# Mutations in a minibinder against ribosomal protein uL30

A surface leucine, flanked by charged and polar residues, marked the middle of the site on the target, large ribosomal subunit protein uL30 from Thermoplasma volcanium. The starting design, a 69-residue minibinder, approached it with its first and third helices. All structures and changes in binding were computed predictions, not measurements.

Target sequence: MLAVIRIRGRTGIKQDIEDTAHLLRLNRINHLVLLQEDAVTKGMLQKVKDYVTWGEIDVDTLEVLLKNRCLFKGRRKLTEEELKDVTGFGSYRDLAKALVDGKIKFSEINDVVPVIRLNPPYKGYEAIKTSYRNGGSAGYRGKDINNLIRRMIIPGVDLNGQREN

Starting design: DYEELFRLYLQIYRKFKRNLGASREEFLEWAREAVAERGIELSEEIIEKYVNEIMDPIEYLREEEEEEQ

This is the structural model for those sequences.
């Protein structure tokens, strides 16, 4: 399961890149989508690579992300009781495990808002116009995506210090 | 060849973006034509999967723009 975050806006963007970002539902900075890897999504990520960062999200990060930032019909959060009624999953952890295991596609979950809207990261991005490989923010970052996400869930808060169980 | 499939997606997306009144059936027909034009052989099930993957983001974009008003 990949998490993909848009890190740059529309200024100077080529139409092909903007169209690809729209296909990913990444219309605004700090929006996150959850993707399964396939031939098409690999092509999309290569096209938008300078405008996004991505990597493999783990179950623990995804659970915290869904609990705090996932919205459903009417732009509202669901309690775990409501989650069971709407989705059939008894907890956000169960939903996160099913997603990471590839058993379901996030955008196909009943009533879900298919984009997760995040806050700007605590202490900012590294450098949005330089690749992650070269010390910046753009492109593939592997499992380091989990560290970035945890700085974006709650405004001005870094959740990385809360990883014990 | 993932670049060819991605270019197929982009071709279909742009046609729908310019023709937002199109029905799902019209969208499927355009997808079949685009697949055939590129010489790709895909099952009807896979073509329908791709159409949904293109149409859903278009609908999301329209909804998001309405929220901004």
């Amino acid at each position: 399961m990949l998490a993909v975050i848009r890190i740059r806006g529309r200024t100077g963007i080529k139409q092909d890149i903007e169209d690809t970002a729209h296909l990913l539902r990444l219309n605004r900075i700090n929006h996150l989508v959850l993707l399964q890897e396939d031939a098409v999504t690999k092509g999309m990520l290569q096209k938008v690579k300078d405008y996004v960062t991505w990597g493999e999200i783990d179950v623990d990060t995804l659970e915290v992300l869904l609990k705090n930032r996932c919205l459903f019909k009417g732009r509202r959060k669901l309690t775990e009781e409501e989650l069971k009624d709407v989705t059939g999953f008894g907890s956000y952890r169960d939903l996160a495990k099913a997603l990471v295991d590839g058993k379901i596609k996030f955008s196909e979950i009943n009533d879900v808002v298919p984009v997760i809207r995040l806050n700007p990261p605590y202490k900012g991005y590294e450098a949005i116009k330089t690749s992650y490989r070269n010390g910046g923010s753009a492109g593939y970052r592997g499992k380091d995506i989990n560290n970035l996400i945890r700085r974006m869930i709650i405004p001005g808060v870094d959740l990385n210090g809360q990883r014990e169980n | 060849d993932y670049e060819e499939l991605f270019r197929l997606y982009l071709q279909i997306y742009r046609k729908f973006k310019r023709n937002l009144g199109a029905s799902r059936e019209e969208f499927l027909e355009w997808a079949r034509e685009a697949v055939a034009e590129r010489g790709i052989e895909l099952s009807e099930e896979i073509i329908e999967k791709y159409v949904n993957e293109i149409m859903d983001p278009i609908e999301y974009l329209r909804e998001e723009e309405e929220e901004e008003q």

That leucine, target L23, lay against binder Y13, I54 and P57. On binder helix 1, F6 and Y9 covered a patch around target M44, while R14 and K17 met the acidic pair D16 and D19. Helix 3 ran past target H22, R25 and N27 and ended in glutamates that paired with target arginines.

## Round 1: Y60F

The Y60F variant's predicted affinity for the target was maintained. Either ring at this helix 3 position rested against target R25, P114 and V115, suggesting that the hydroxyl was dispensable. Binder Y13 also lost its hydrogen bond to target H22. The starting design remained the current lead.

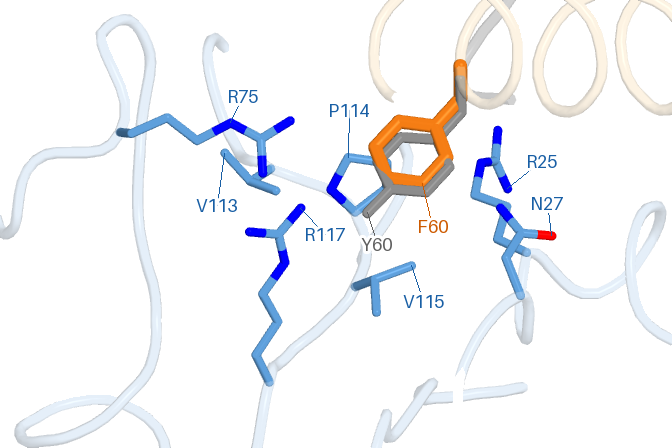
Y60F near target R25, P114 and V115, with the old side chain in gray, the new one in orange and target residues in blue. In every panel, a dashed line is a polar contact in that particular model; the text follows the consensus of the predictions, so the two can differ.

## Round 2: E68S

E68S probably made no difference to modelled binding. Near the end of helix 3, a salt bridge with target R28 became a hydrogen bond to the same arginine. A neutral polar partner apparently sufficed, but the mutation was not kept.

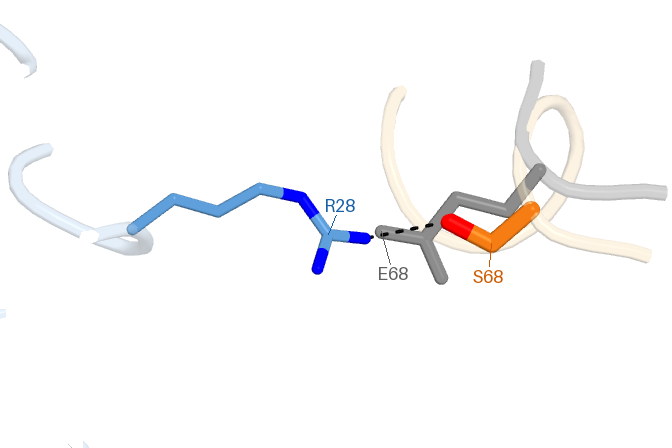
E68S beside target R28.

## Round 3: K17L

Of the current lead and the K17L variant, the better predicted binder was the lead. K17 on helix 1 had formed a salt bridge with target D19, which leucine cannot do. Losing it plausibly caused the decline, although the leucine could not be placed reliably.

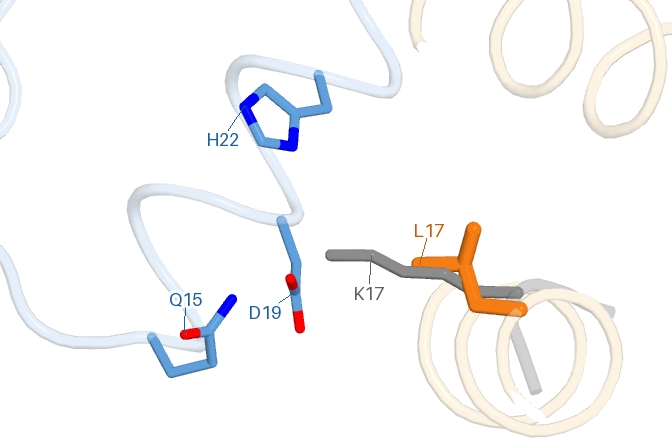
K17L with target Q15, D19 and H22.

## Round 4: L61N

The L61N variant's predicted affinity increased, and it became the current lead. Leucine on helix 3 had simply leaned on target H22, whereas asparagine hydrogen-bonded to the H22 backbone and to target N27. A small amide seemed to suit the polar groups where the target's helix gives way to a loop. The gain came even though binder Y13 lost its hydrogen bond to H22.

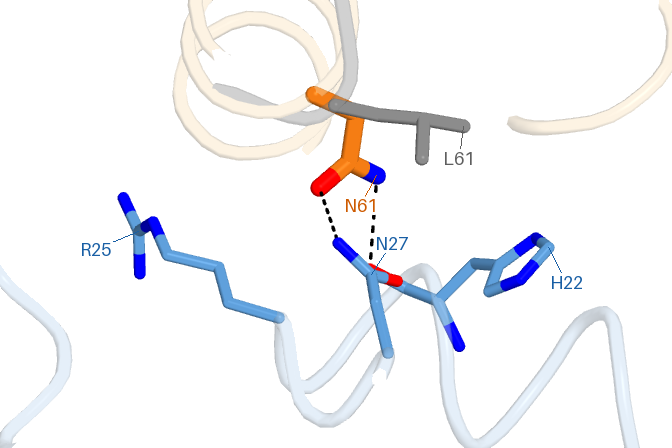
L61N with target H22, R25 and N27.

## Round 5: N61H

N61H was predicted to impair binding severely, so asparagine stayed. The bulkier, more rigid imidazole may have been unable to reproduce the amide's hydrogen bonds to target H22 and N27, but its modelled position was too uncertain to confirm this.

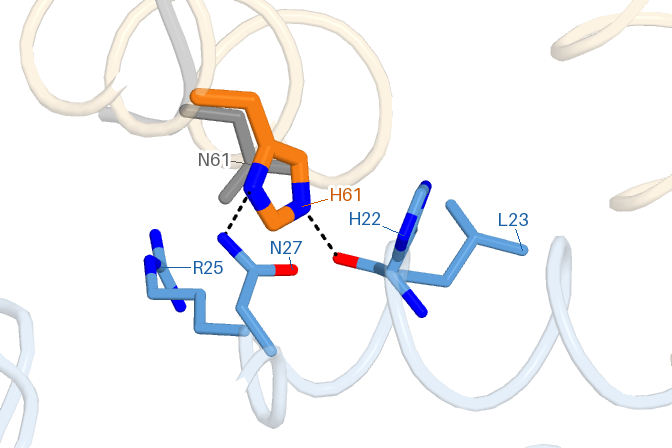
N61H with target H22, L23, R25 and N27.

## Round 6: R7E

The current lead was expected to bind better than the R7E variant. In the lead, R7 on helix 1 formed a salt bridge with target D16 while lying near the like charge of target K47. Glutamate found no stable partner, not even K47. Binder R14 also lost its bridge to D16, while binder Y50 gained contact with target V40. The lost pairing with D16 likely outweighed any relief from repulsion.

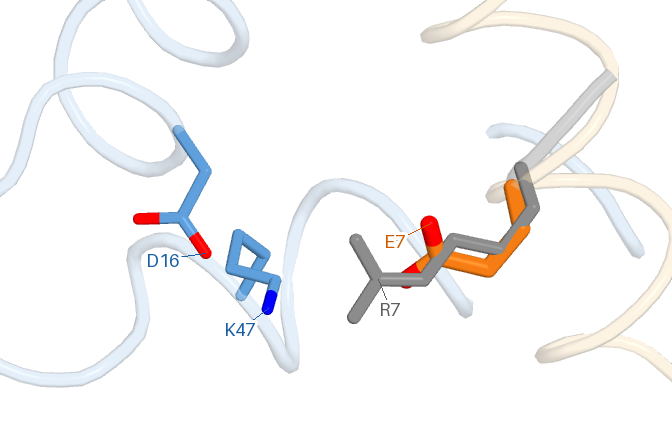
R7E with target D16 and K47.

## Round 7: P57V

The P57V variant's computed affinity increased greatly, making L61N/P57V the current lead. Valine lay against target L23 and R25, as proline had. Elsewhere, binder Y50 gained contact with target V40, and binder I54 lost contact with L23. Valine offers a branched hydrophobic surface and restores the backbone NH that proline lacks, so it may have seated helix 3 better. The contacts alone did not explain the size of the gain.

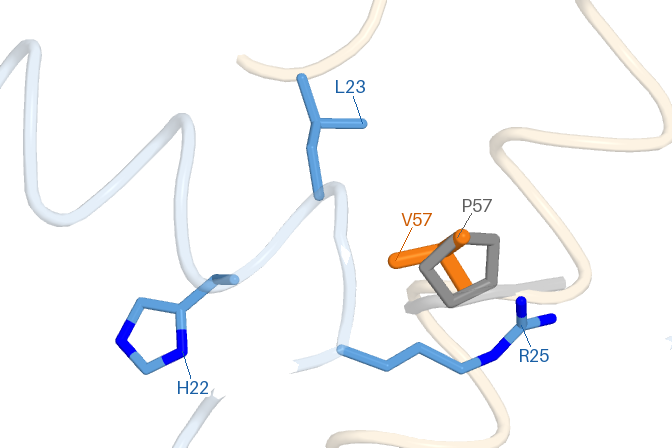
P57V with target H22, L23 and R25.

## Round 8: V51A

V51A probably had no effect on modelled binding and was not adopted. Neither side chain at this helix 3 position made lasting contact with the target, so the trimming apparently removed nothing from the interface.

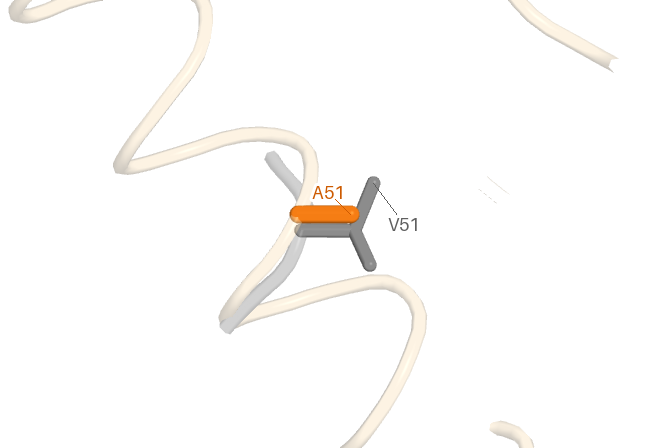
V51A, with no target residue close enough to be drawn.

## Round 9: Y13Q

Between the current lead and the Y13Q variant, the lead was by far the better predicted binder. The tyrosine on helix 1 had lain across target D19 and L23. Glutamine still touched L23 and hydrogen-bonded to the D19 backbone, but that bond seemed a poor substitute for a broad, rigid aromatic face.

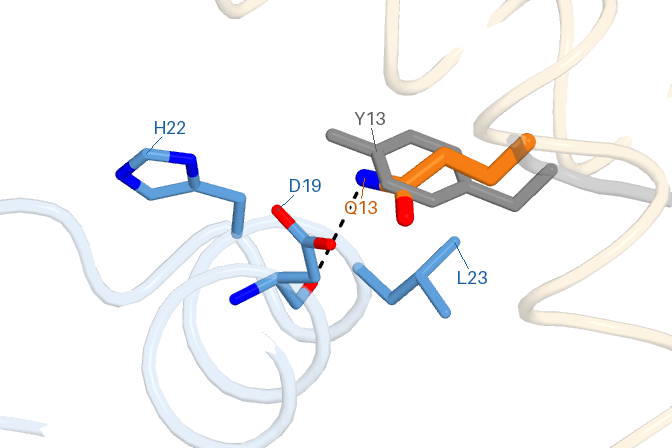
Y13Q with target D19, H22 and L23.

## Round 10: Y2S

Predicted affinity was maintained in the Y2S variant, and the lead was unchanged. Tyrosine at the start of helix 1 had covered target A39, K42 and G43, whereas serine reached only A39. Packing at this edge of the site therefore appeared to contribute little.

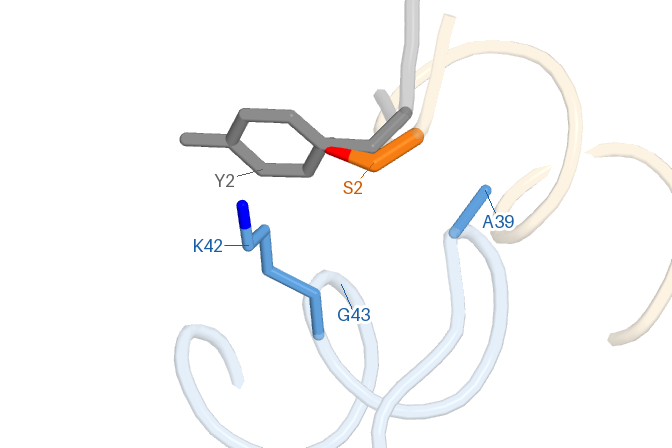
Y2S with target A39, K42 and G43.

## Round 11: E67G

E67G probably left computed binding unchanged and was not carried forward. It removed a salt bridge with target R75 and put no stable contact in its place. Ion pairs near a helix end are often mobile and well solvated, which could explain the tolerance.

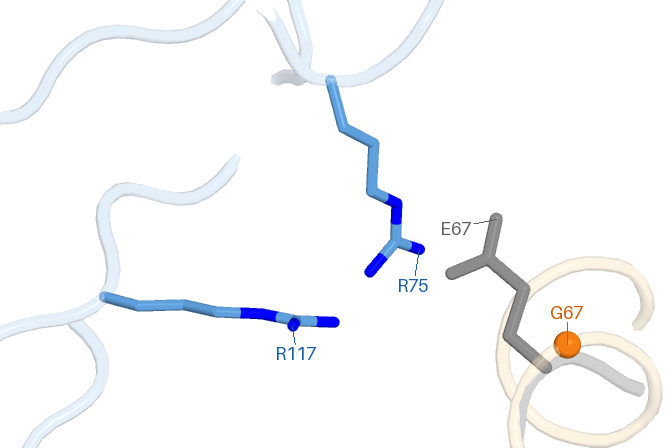
E67G with target R75 and R117.

## Round 12: E64D

Neither the current lead nor the E64D variant was the clearly better predicted binder, so glutamate stayed. The shorter aspartate on helix 3 preserved the hydrogen bond to target N27 and the salt bridge with target R117. It added a salt bridge and a backbone hydrogen bond with target R28, without evident benefit. Either acid seemed to fit this basic region.

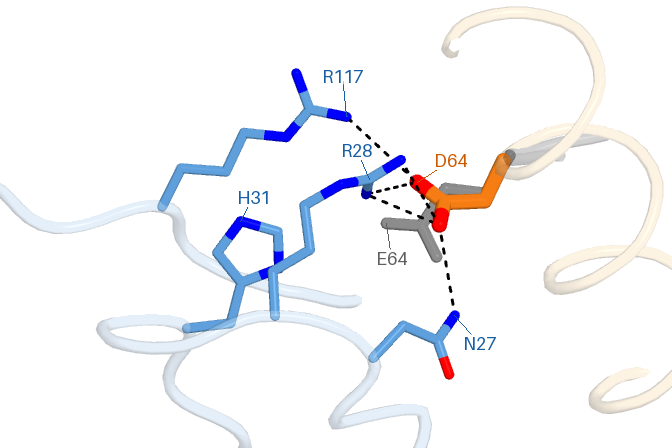
E64D with target N27, R28, H31 and R117.

## Round 13: E59R

The E59R variant's expected affinity was about that of the lead, which was retained. Neither residue at this helix 3 position engaged the target consistently, which was presumably why the charge could be reversed.

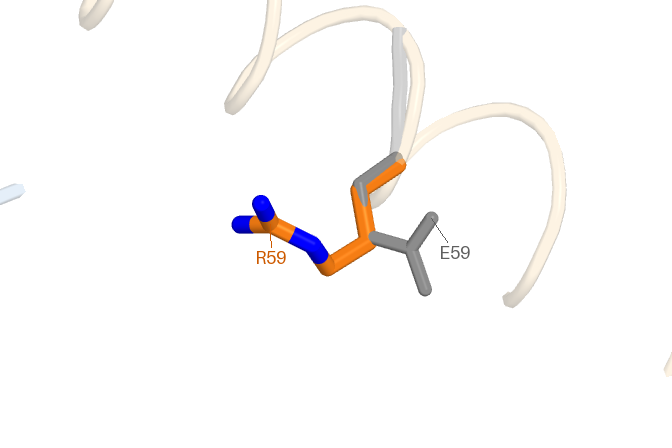
E59R, with no target residue near enough to appear.

## Round 14: D56Q

D56Q was predicted to make no difference to binding and was set aside. Both aspartate and glutamine on helix 3 only grazed target R25, so removing the negative charge appeared to break no substantial interaction.

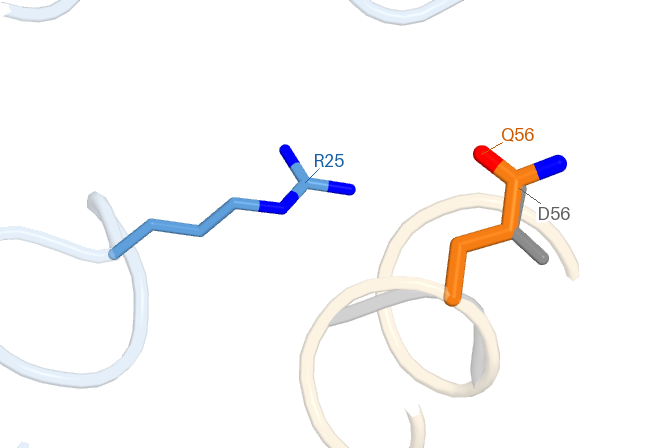
D56Q beside target R25.

## Round 15: Y13H

Of the current lead and the Y13H variant, the lead was again the better modelled binder. Histidine kept the contact with target L23 but lost that with D19. The penalty was smaller than for glutamine, consistent with a small aromatic ring replacing part of tyrosine's packing surface.

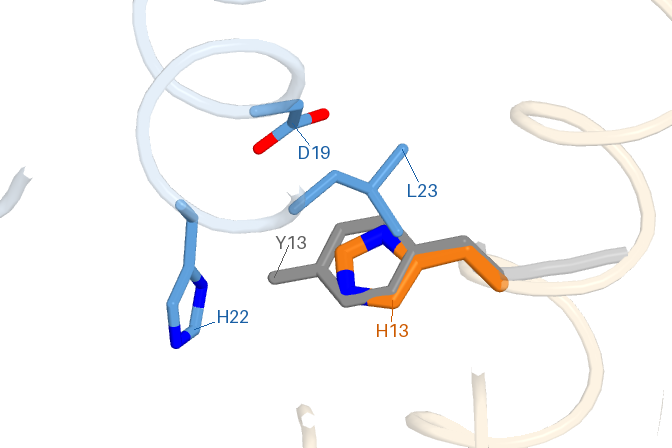
Y13H with target D19, H22 and L23.

## Round 16: E67H

The E67H variant's predicted affinity held steady, leaving the lead in place. The salt bridge with target R75 dwindled to a glancing contact. As with glycine, the result suggested that this ion pair was optional.

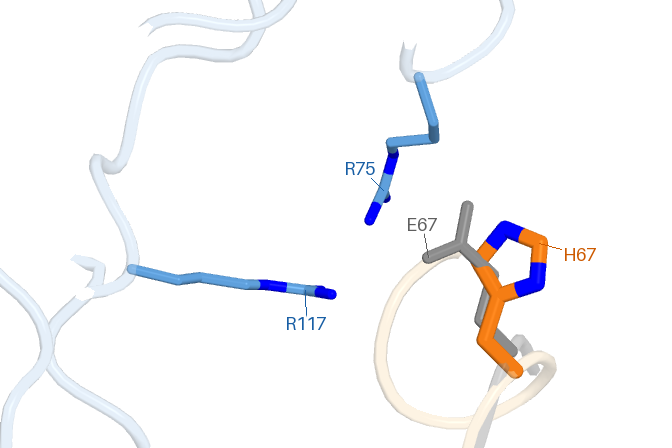
E67H with target R75 and R117.

## The L61N/P57V design

The best design overall carried L61N/P57V. It was predicted to bind far better than the starting design, and its interface was modelled with confidence.

Final design: DYEELFRLYLQIYRKFKRNLGASREEFLEWAREAVAERGIELSEEIIEKYVNEIMDVIEYNREEEEEEQ

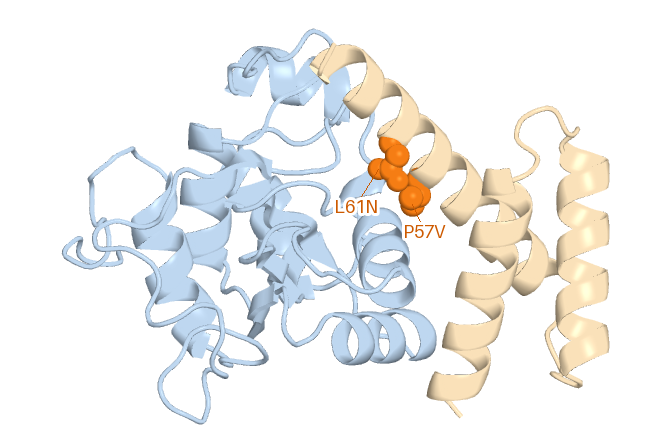
The whole final complex, with the target in pale blue, the binder in pale orange and the side chains introduced by L61N/P57V as orange spheres.

## What the predictions favored

The predictions favored close packing around target L23, with a large aromatic residue at binder position 13 and valine rather than proline at 57. Alongside, they favored a small amide at binder position 61, able to hydrogen-bond to the target's H22 backbone and N27. On helix 1, they favored positive side chains at 7 and 17, near target D16 and D19. Binder F6, Y9, R14, Y50 and E53 also contacted the target in the final model, but their contributions were not tested.

Other binder positions were more permissive. Position 60 accepted tyrosine or phenylalanine and position 64 either acid, while the substitutions tried at 2, 51, 56, 59, 67 and 68 each had little predicted effect. The changes to avoid, according to the predictions, were replacing Y13 with a smaller polar residue, putting histidine at 61, and removing or reversing the positive charges facing the target's acidic patch.